Minibinder design against a DksA C4-type domain-containing protein

Target, a DksA C4-type domain-containing protein from an unclassified Thalassotalea: MIDNKDLLEQFRRFIWQNKTANAIELSIETVDWNGSEPRLKYQVVKILPHDANEQQVEAAMQDLCANSNYFATCALCKKPELAGKMYDEYLCQRCAKSQ

Starting binder: MSEPQRLRALVGSVRALSPREKERMAKFAYVFPDDGEALWEAATRRLPGASPDMSAEEILRRVSSEEAARVLREEFEKAKAIASERILRRLLLQ

A model of the two together, with the target as the first chain:
């Protein structure tokens, strides 16, 4: 059984933290598939009070990493990936294309 | 604009498709351009007054969003099944 701390270790590099006077914003890269070409976007997915402590930020990041709307692991190559970049719920694009 | 790009443009403009449906079809055509081309051609042959050399904009002037969505769903499921079988066969042969 994979602990949320283990998930965070895999996916931490995909989460950007921005601390402002009013809030701590957690954002991820998403892919906008609208239109003729995909576009990369950074989306704020969680907002915490500006005075949230380190434990509260860590817990929020762990919860994000467990959310399959944002993150996935390729069933074949086992590499972590953003959900928006997966081919489907199981395979990354590279594994779906390869022979 | 290539046919897979035209398919993605059409899908994005069809209001009767849900955001999730639009994403699934767009990803499919991006990852598998040849299958996306086949999907575009199959769908445009079924849409009244449409042809594969039209733009998405031209097609939507002639076809309702509801009819476009229905045809795209049906043709997408066929195309997805073919691609899924190809992927499965490859994995079983490794």
């Amino acid at each position: 059984m994979i602990d949320n701390k283990d998930l965070l270790e895999q996916f931490r590099r995909f989460i950007w933290q921005n601390k402002t006077a009013n809030a701590i914003e957690l954002s991820i890269e998403t892919v906008d598939w609208n239109g003729s070409e995909p576009r990369l976007k950074y989306q704020v997915v969680k907002i915490l009070p500006h005075d949230a402590n380190e434990q509260q930020v860590e817990a929020a990041m762990q919860d994000l990493c467990a959310n399959s709307n944002y993150f996935a692991t390729c069933a074949l190559c086992k590499k972590p990936e953003l959900a928006g970049k997966m081919y489907d719920e199981y395979l990354c694009q590279r594994c779906a294309k390869s022979q | 604009m290539s046919e897979p790009q035209r398919l993605r443009a059409l899908v994005g403009s069809v209001r009767a498709l849900s955001p999730r449906e639009k994403e699934r079809m767009a990803k499919f055509a991006y990852v598998f351009p040849d299958d996306g081309e086949a999907l575009w051609e199959a769908a445009t042959r079924r849409l009244p007054g449409a042809s594969p050399d039209m733009s998405a904009e031209e097609i939507l002037r002639r076809v309702s969003s509801e009819e476009a969505a229905r045809v795209l769903r049906e043709e997408f499921e066929k195309a997805k099944a073919i691609a899924s079988e190809r992927i499965l066969r490859r994995l079983l042969l490794q």

All structures and effects on binding described here were predicted by computer, and none was measured at the bench.

Trial 1. Methionine in place of Arg8, alanine in place of Gly12 and alanine in place of Leu91 together ranked better than the starting binder. In the first helix, Arg8 had formed a salt bridge with target Glu37 and a hydrogen bond to the Ser36 backbone. Met8 instead lay along target Trp33, Ser36 and Glu37, while Ala12 rested on Asn34, which glycine had only grazed. In the fifth helix, Ala91 traded leucine's contact with target Leu76 for a backbone hydrogen bond to Gln99. Elsewhere, binder Arg20 paired with target Glu89, binder Ile87 met Gln99, and binder Gln5 lost its hydrogen bond to Glu37. Closer nonpolar packing may have helped, though no mutation could be credited individually. This design became the reference.

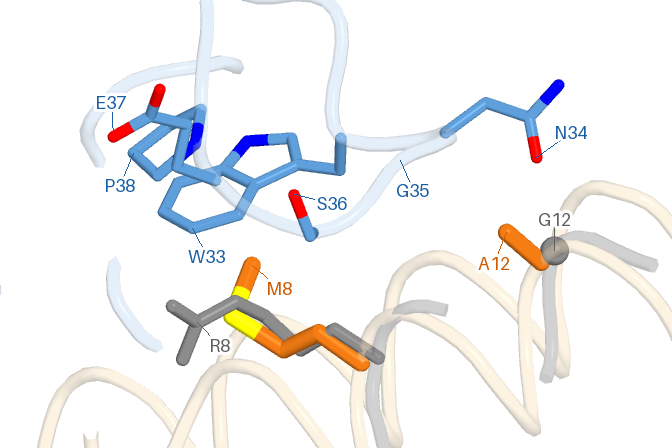
Methionine in place of Arg8 and alanine in place of Gly12 beside target Trp33 to Pro38, with old side chains gray, new ones orange and target residues blue. These views use one predicted model apiece and draw its polar contacts as dashes; the description keeps to bonds found in a majority of the models.

Trial 2. With isoleucine in place of Phe32, predicted binding was far weaker. Phe32, in the loop after the binder's second helix, had lain against target Tyr87 and Ala96. The variant could not be placed on the target with confidence, so its contacts were unknown. A flat aromatic ring probably covered this surface in a way that a shorter, branched side chain could not.

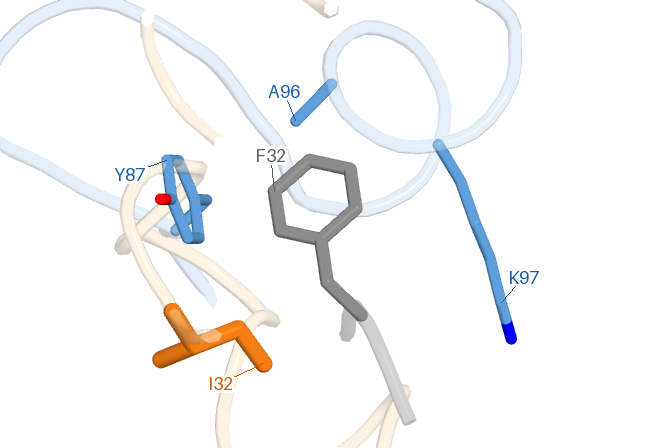
Isoleucine in place of Phe32 near target Tyr87, Ala96 and Lys97, with the variant laid onto the reference pose.

Trial 3. Leucine in place of Val31 scored far below the reference. At the end of the second helix, valine had nestled among target Tyr87, Gln93 and Lys97, whereas the leucine variant had no reliable bound arrangement. Both residues are hydrophobic, which suggested that leucine's extra length or different branching did not fit the space.

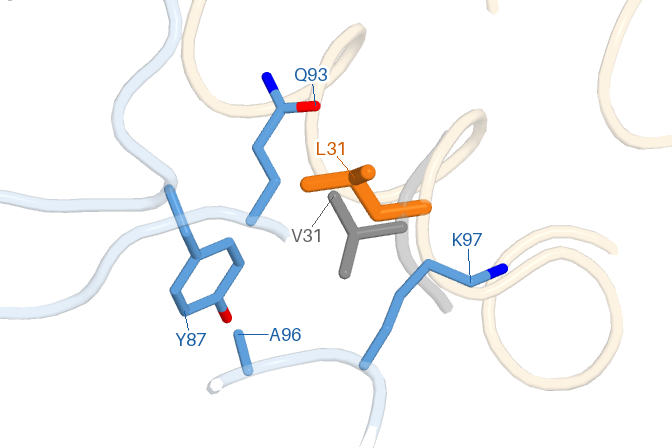
Leucine in place of Val31, with target Tyr87, Gln93, Ala96 and Lys97.

Trial 4. Valine in place of the binder's Ile87 ranked worse. Both side chains touched target Gln99 from the fifth helix, although valine, a carbon smaller, may have covered it less fully. The salt bridge between binder Arg20 and target Glu89 also disappeared. The contacts did not settle which change mattered.

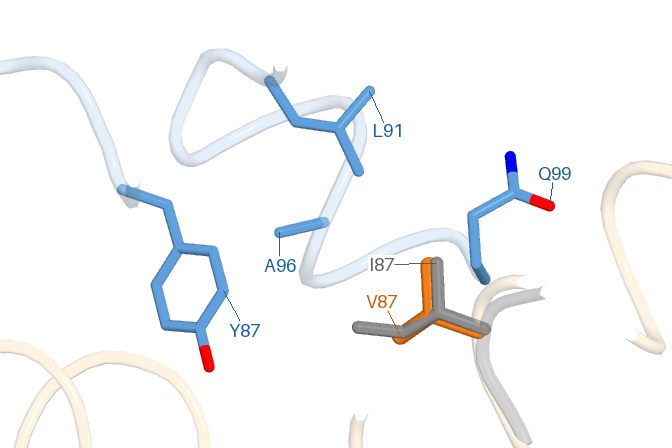
Valine in place of binder Ile87, with target Tyr87, Leu91, Ala96 and Gln99.

Trial 5. Lysine in place of Arg20 left predicted binding about the same. Arginine had reached from the second helix to form a salt bridge with target Glu89, while lysine kept the charge but made no lasting contact. The bridge therefore seemed to contribute little, and its loss was an unlikely explanation for trial 4. Arg20 stayed in the reference.

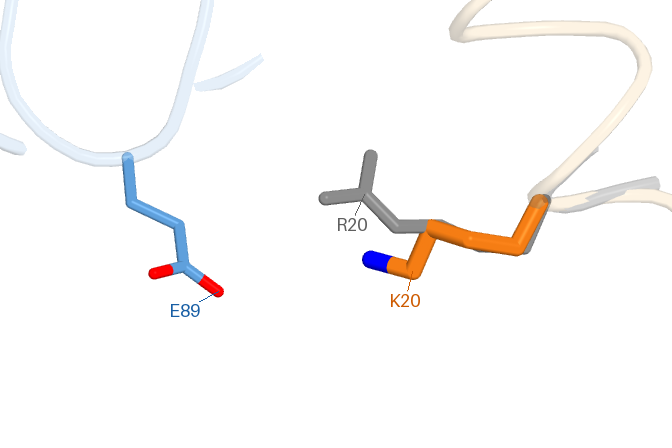
Lysine in place of Arg20, with target Glu89.

Trial 6. The variant with arginine in place of Tyr30 ranked far worse. Tyrosine, on the second helix, had been seated against the rings of target Trp33 and Pro38, and with arginine the complex became uncertain. Tryptophan and proline both pair well with aromatic faces, so a flexible, charged side chain was probably a poor substitute.

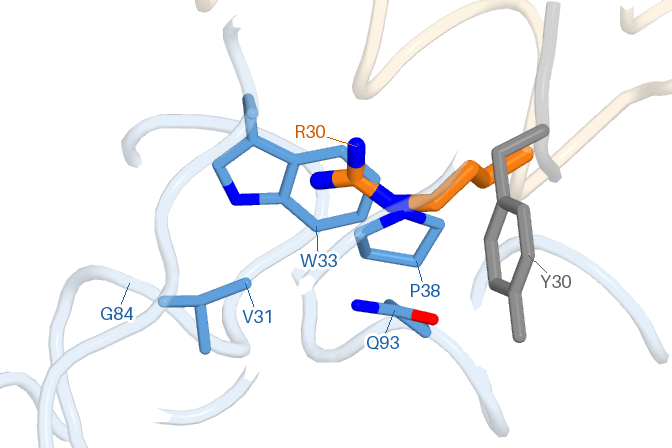
Arginine in place of Tyr30 near target Trp33 and Pro38, with the variant laid onto the reference pose.

Trial 7. Glutamate in place of Gln5 made predicted binding far weaker. The neutral glutamine in the first helix had rested against target Ser36. Glutamate, almost identical in shape, brought a negative charge close to target Glu37, making repulsion the likely cause.

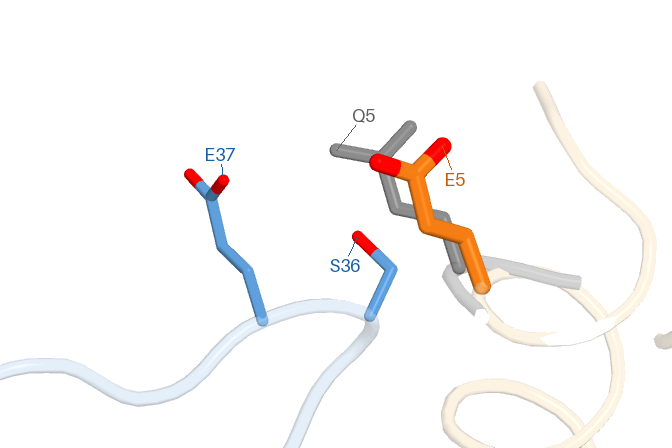
Glutamate in place of Gln5, with target Ser36 and Glu37.

Trial 8. Glutamine in place of Met8, aspartate in place of Glu23 and proline in place of Lys80 together scored far below the reference. Met8 and Glu23 had both leaned on target Trp33, while Lys80 had no stable contact. No dependable complex emerged for the variant. Glutamine was more polar, aspartate was shorter, and proline could have disrupted the fifth helix, so any of them might have been responsible.

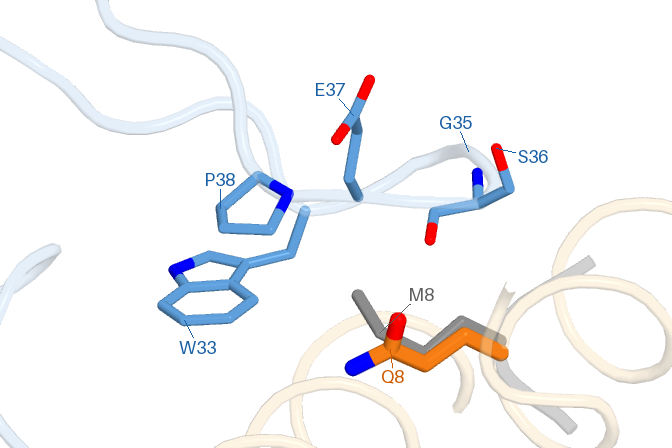
Glutamine in place of Met8 near target Trp33, Ser36 and Glu37, with the variant laid onto the reference pose.

Trial 9. A design with isoleucine in place of Met8, tyrosine in place of Lys80 and arginine in place of Gln94 ranked far worse. Ile8 kept target Ser36 but no longer reached Trp33 or Glu37. Binder Ala12 came away from Asn34, and Arg20 from Glu89. There were gains too: Tyr80 and binder Ile87 met target Tyr87, Phe32 met Lys97, and the terminal Arg94 lay on Leu76, where glutamine had only brushed Gln99. A looser hold on the target's Trp33 loop may have outweighed these, but the mutations' effects could not be separated.

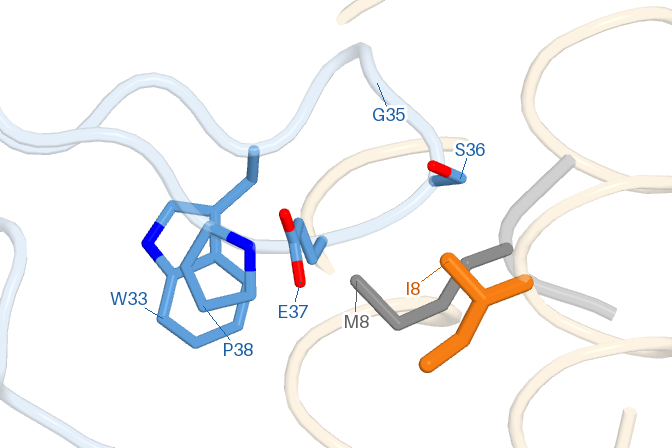
Isoleucine in place of Met8, with target Trp33, Ser36, Glu37 and Pro38.

Trial 10. Arginine in place of Met8, a return to the starting residue, gave far weaker predicted binding. Arginine recovered its salt bridge with target Glu37 and its hydrogen bond to the Ser36 backbone, but did not touch Trp33. Binder Gln5 and Gln94 also gained hydrogen bonds, to Glu37 and Gln99 respectively. This reversal isolated Met8 as important and suggested that covering Trp33 was worth more than these polar links, which compete with water.

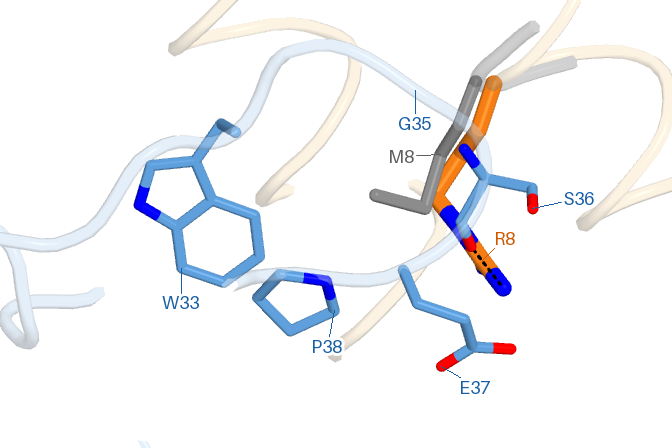
Arginine in place of Met8, with target Trp33, Ser36, Glu37 and Pro38.

Trial 11. Methionine in place of Arg20 scored about level with the reference and was not kept. It removed both the positive charge and the salt bridge with target Glu89, forming no persistent contact of its own. As with lysine, the result implied that this pairing was dispensable.

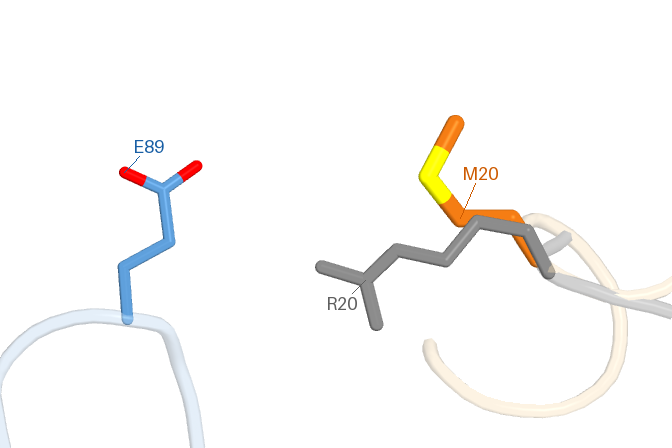
Methionine in place of Arg20, with target Glu89.

Trial 12. With serine in place of Ala9, histidine in place of Ala12 and tyrosine in place of Glu23, the binder ranked far worse. The original residues had sat against target Ser36, Asn34 and Trp33 respectively, and the variant's position on the target was unresolved. The bulkier histidine or tyrosine may have crowded this loop, or serine may have weakened the first helix, but none was tried alone.

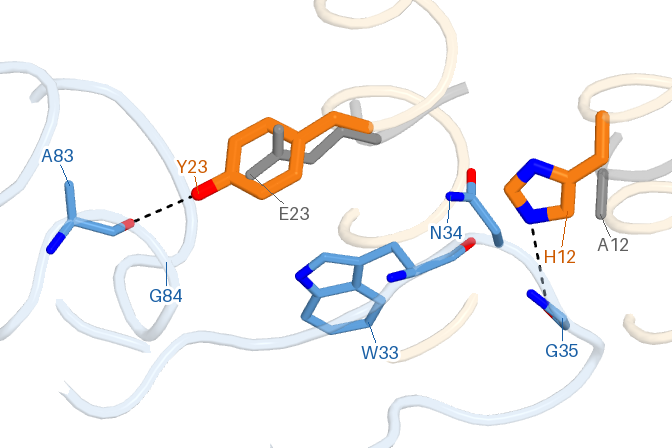
Histidine in place of Ala12 and tyrosine in place of Glu23, with target Trp33, Asn34, Ala83 and Gly84.

Trial 13. Valine in place of Ala12, lysine in place of Arg20 and methionine in place of Lys22 scored far below the reference. Val12 touched target Gly35 as well as Asn34, and Met22 on the second helix reached Asn34, where lysine had held no steady contact. Lys20 again dropped the bridge to Glu89. Since that mutation had been neutral alone, the likelier cause was Val12, Met22 or both, perhaps through crowding around Asn34.

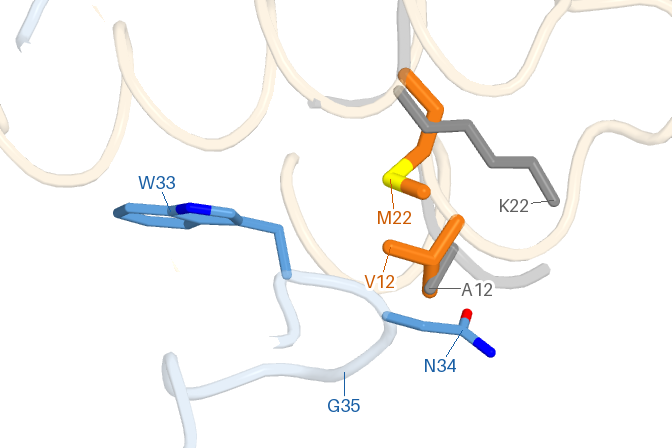
Valine in place of Ala12 and methionine in place of Lys22, with target Trp33, Asn34 and Gly35.

Trial 14. For leucine in place of Met8, predicted binding was far weaker. Like isoleucine, leucine retained target Ser36 but lost Trp33 and Glu37. Binder Ala12 also left Asn34, while Lys80 came to rest on target Tyr87. Hydrophobicity alone was apparently not enough at position 8, where methionine's long, unbranched chain seemed to provide the necessary reach.

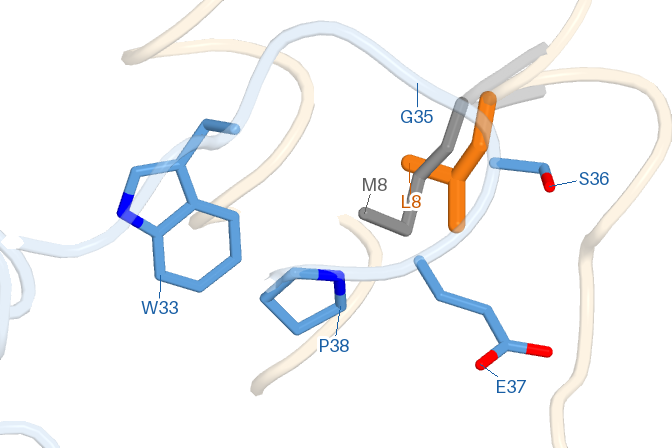
Leucine in place of Met8, with target Trp33, Ser36, Glu37 and Pro38.

Trial 15. Valine in place of Ala43 ranked better. Neither residue, in the binder's third helix, made sustained contact with the target, so the interface contacts did not explain the gain. Improved packing within the binder was one possibility. Val43 joined the mutations from trial 1 in the new reference.

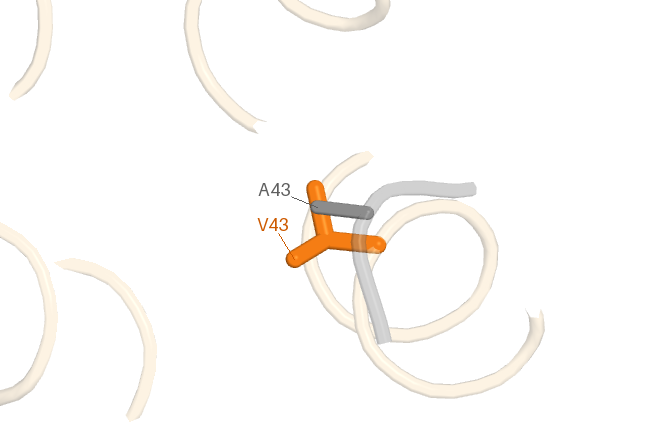
Valine in place of Ala43, with no target residue near enough to be drawn.

Trial 16. Tyrosine in place of Lys80 scored above the reference. Lysine had made no consistent contact from the fifth helix, whereas tyrosine settled against target Tyr87, which binder Val31 and Phe32 also touched. The added ring plausibly extended this hydrophobic cluster. Its success alone suggested that the loss in trial 9 had come from the accompanying mutations. Tyr80 was kept.

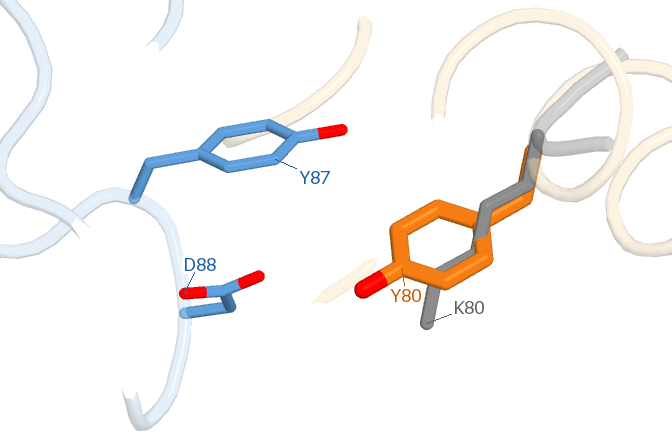
Tyrosine in place of Lys80, with target Tyr87 and Asp88.

The best design came from trial 16 and differed from the start by Met8, Ala12, Val43, Tyr80 and Ala91. It ranked far better than the starting binder, and its interface was predicted with confidence.

Final binder: MSEPQRLMALVASVRALSPREKERMAKFAYVFPDDGEALWEAVTRRLPGASPDMSAEEILRRVSSEEAARVLREEFEKAYAIASERILRRALLQ

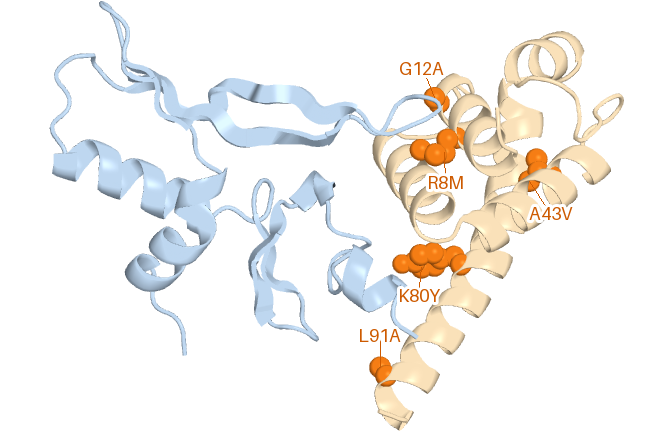
The whole final complex, with the target pale blue, the binder pale orange and the side chains that differ from the start as orange spheres.

The predictions favored a binder that covered two patches on this target. At the loop from Trp33 to Pro38, they preferred a long, unbranched, nonpolar methionine at binder position 8 and an aromatic tyrosine at 30. Binder Ala9 and Ala12 lay close to this loop, and Glu23, Ala26 and Lys27 surrounded Trp33. Lys27 also hydrogen-bonded to the backbone of target Ala83 and Met86, although its importance was never tested.

At the patch around target Tyr87, Gln93, Ala96 and Lys97, the predictions favored a compact valine at binder position 31 and aromatic rings at 32 and 80. Isoleucine was preferred to valine at binder position 87, beside target Gln99, and valine to alanine at 43, away from the interface. Position 20 tolerated losing its salt bridge.

The changes to avoid, by these predictions, were a negative charge at binder position 5 near target Glu37, arginine or a branched side chain at 8, leucine at 31, and loss of the ring at 30 or 32. Added bulk near target Asn34 also looked unfavorable, though that evidence came only from combined mutations.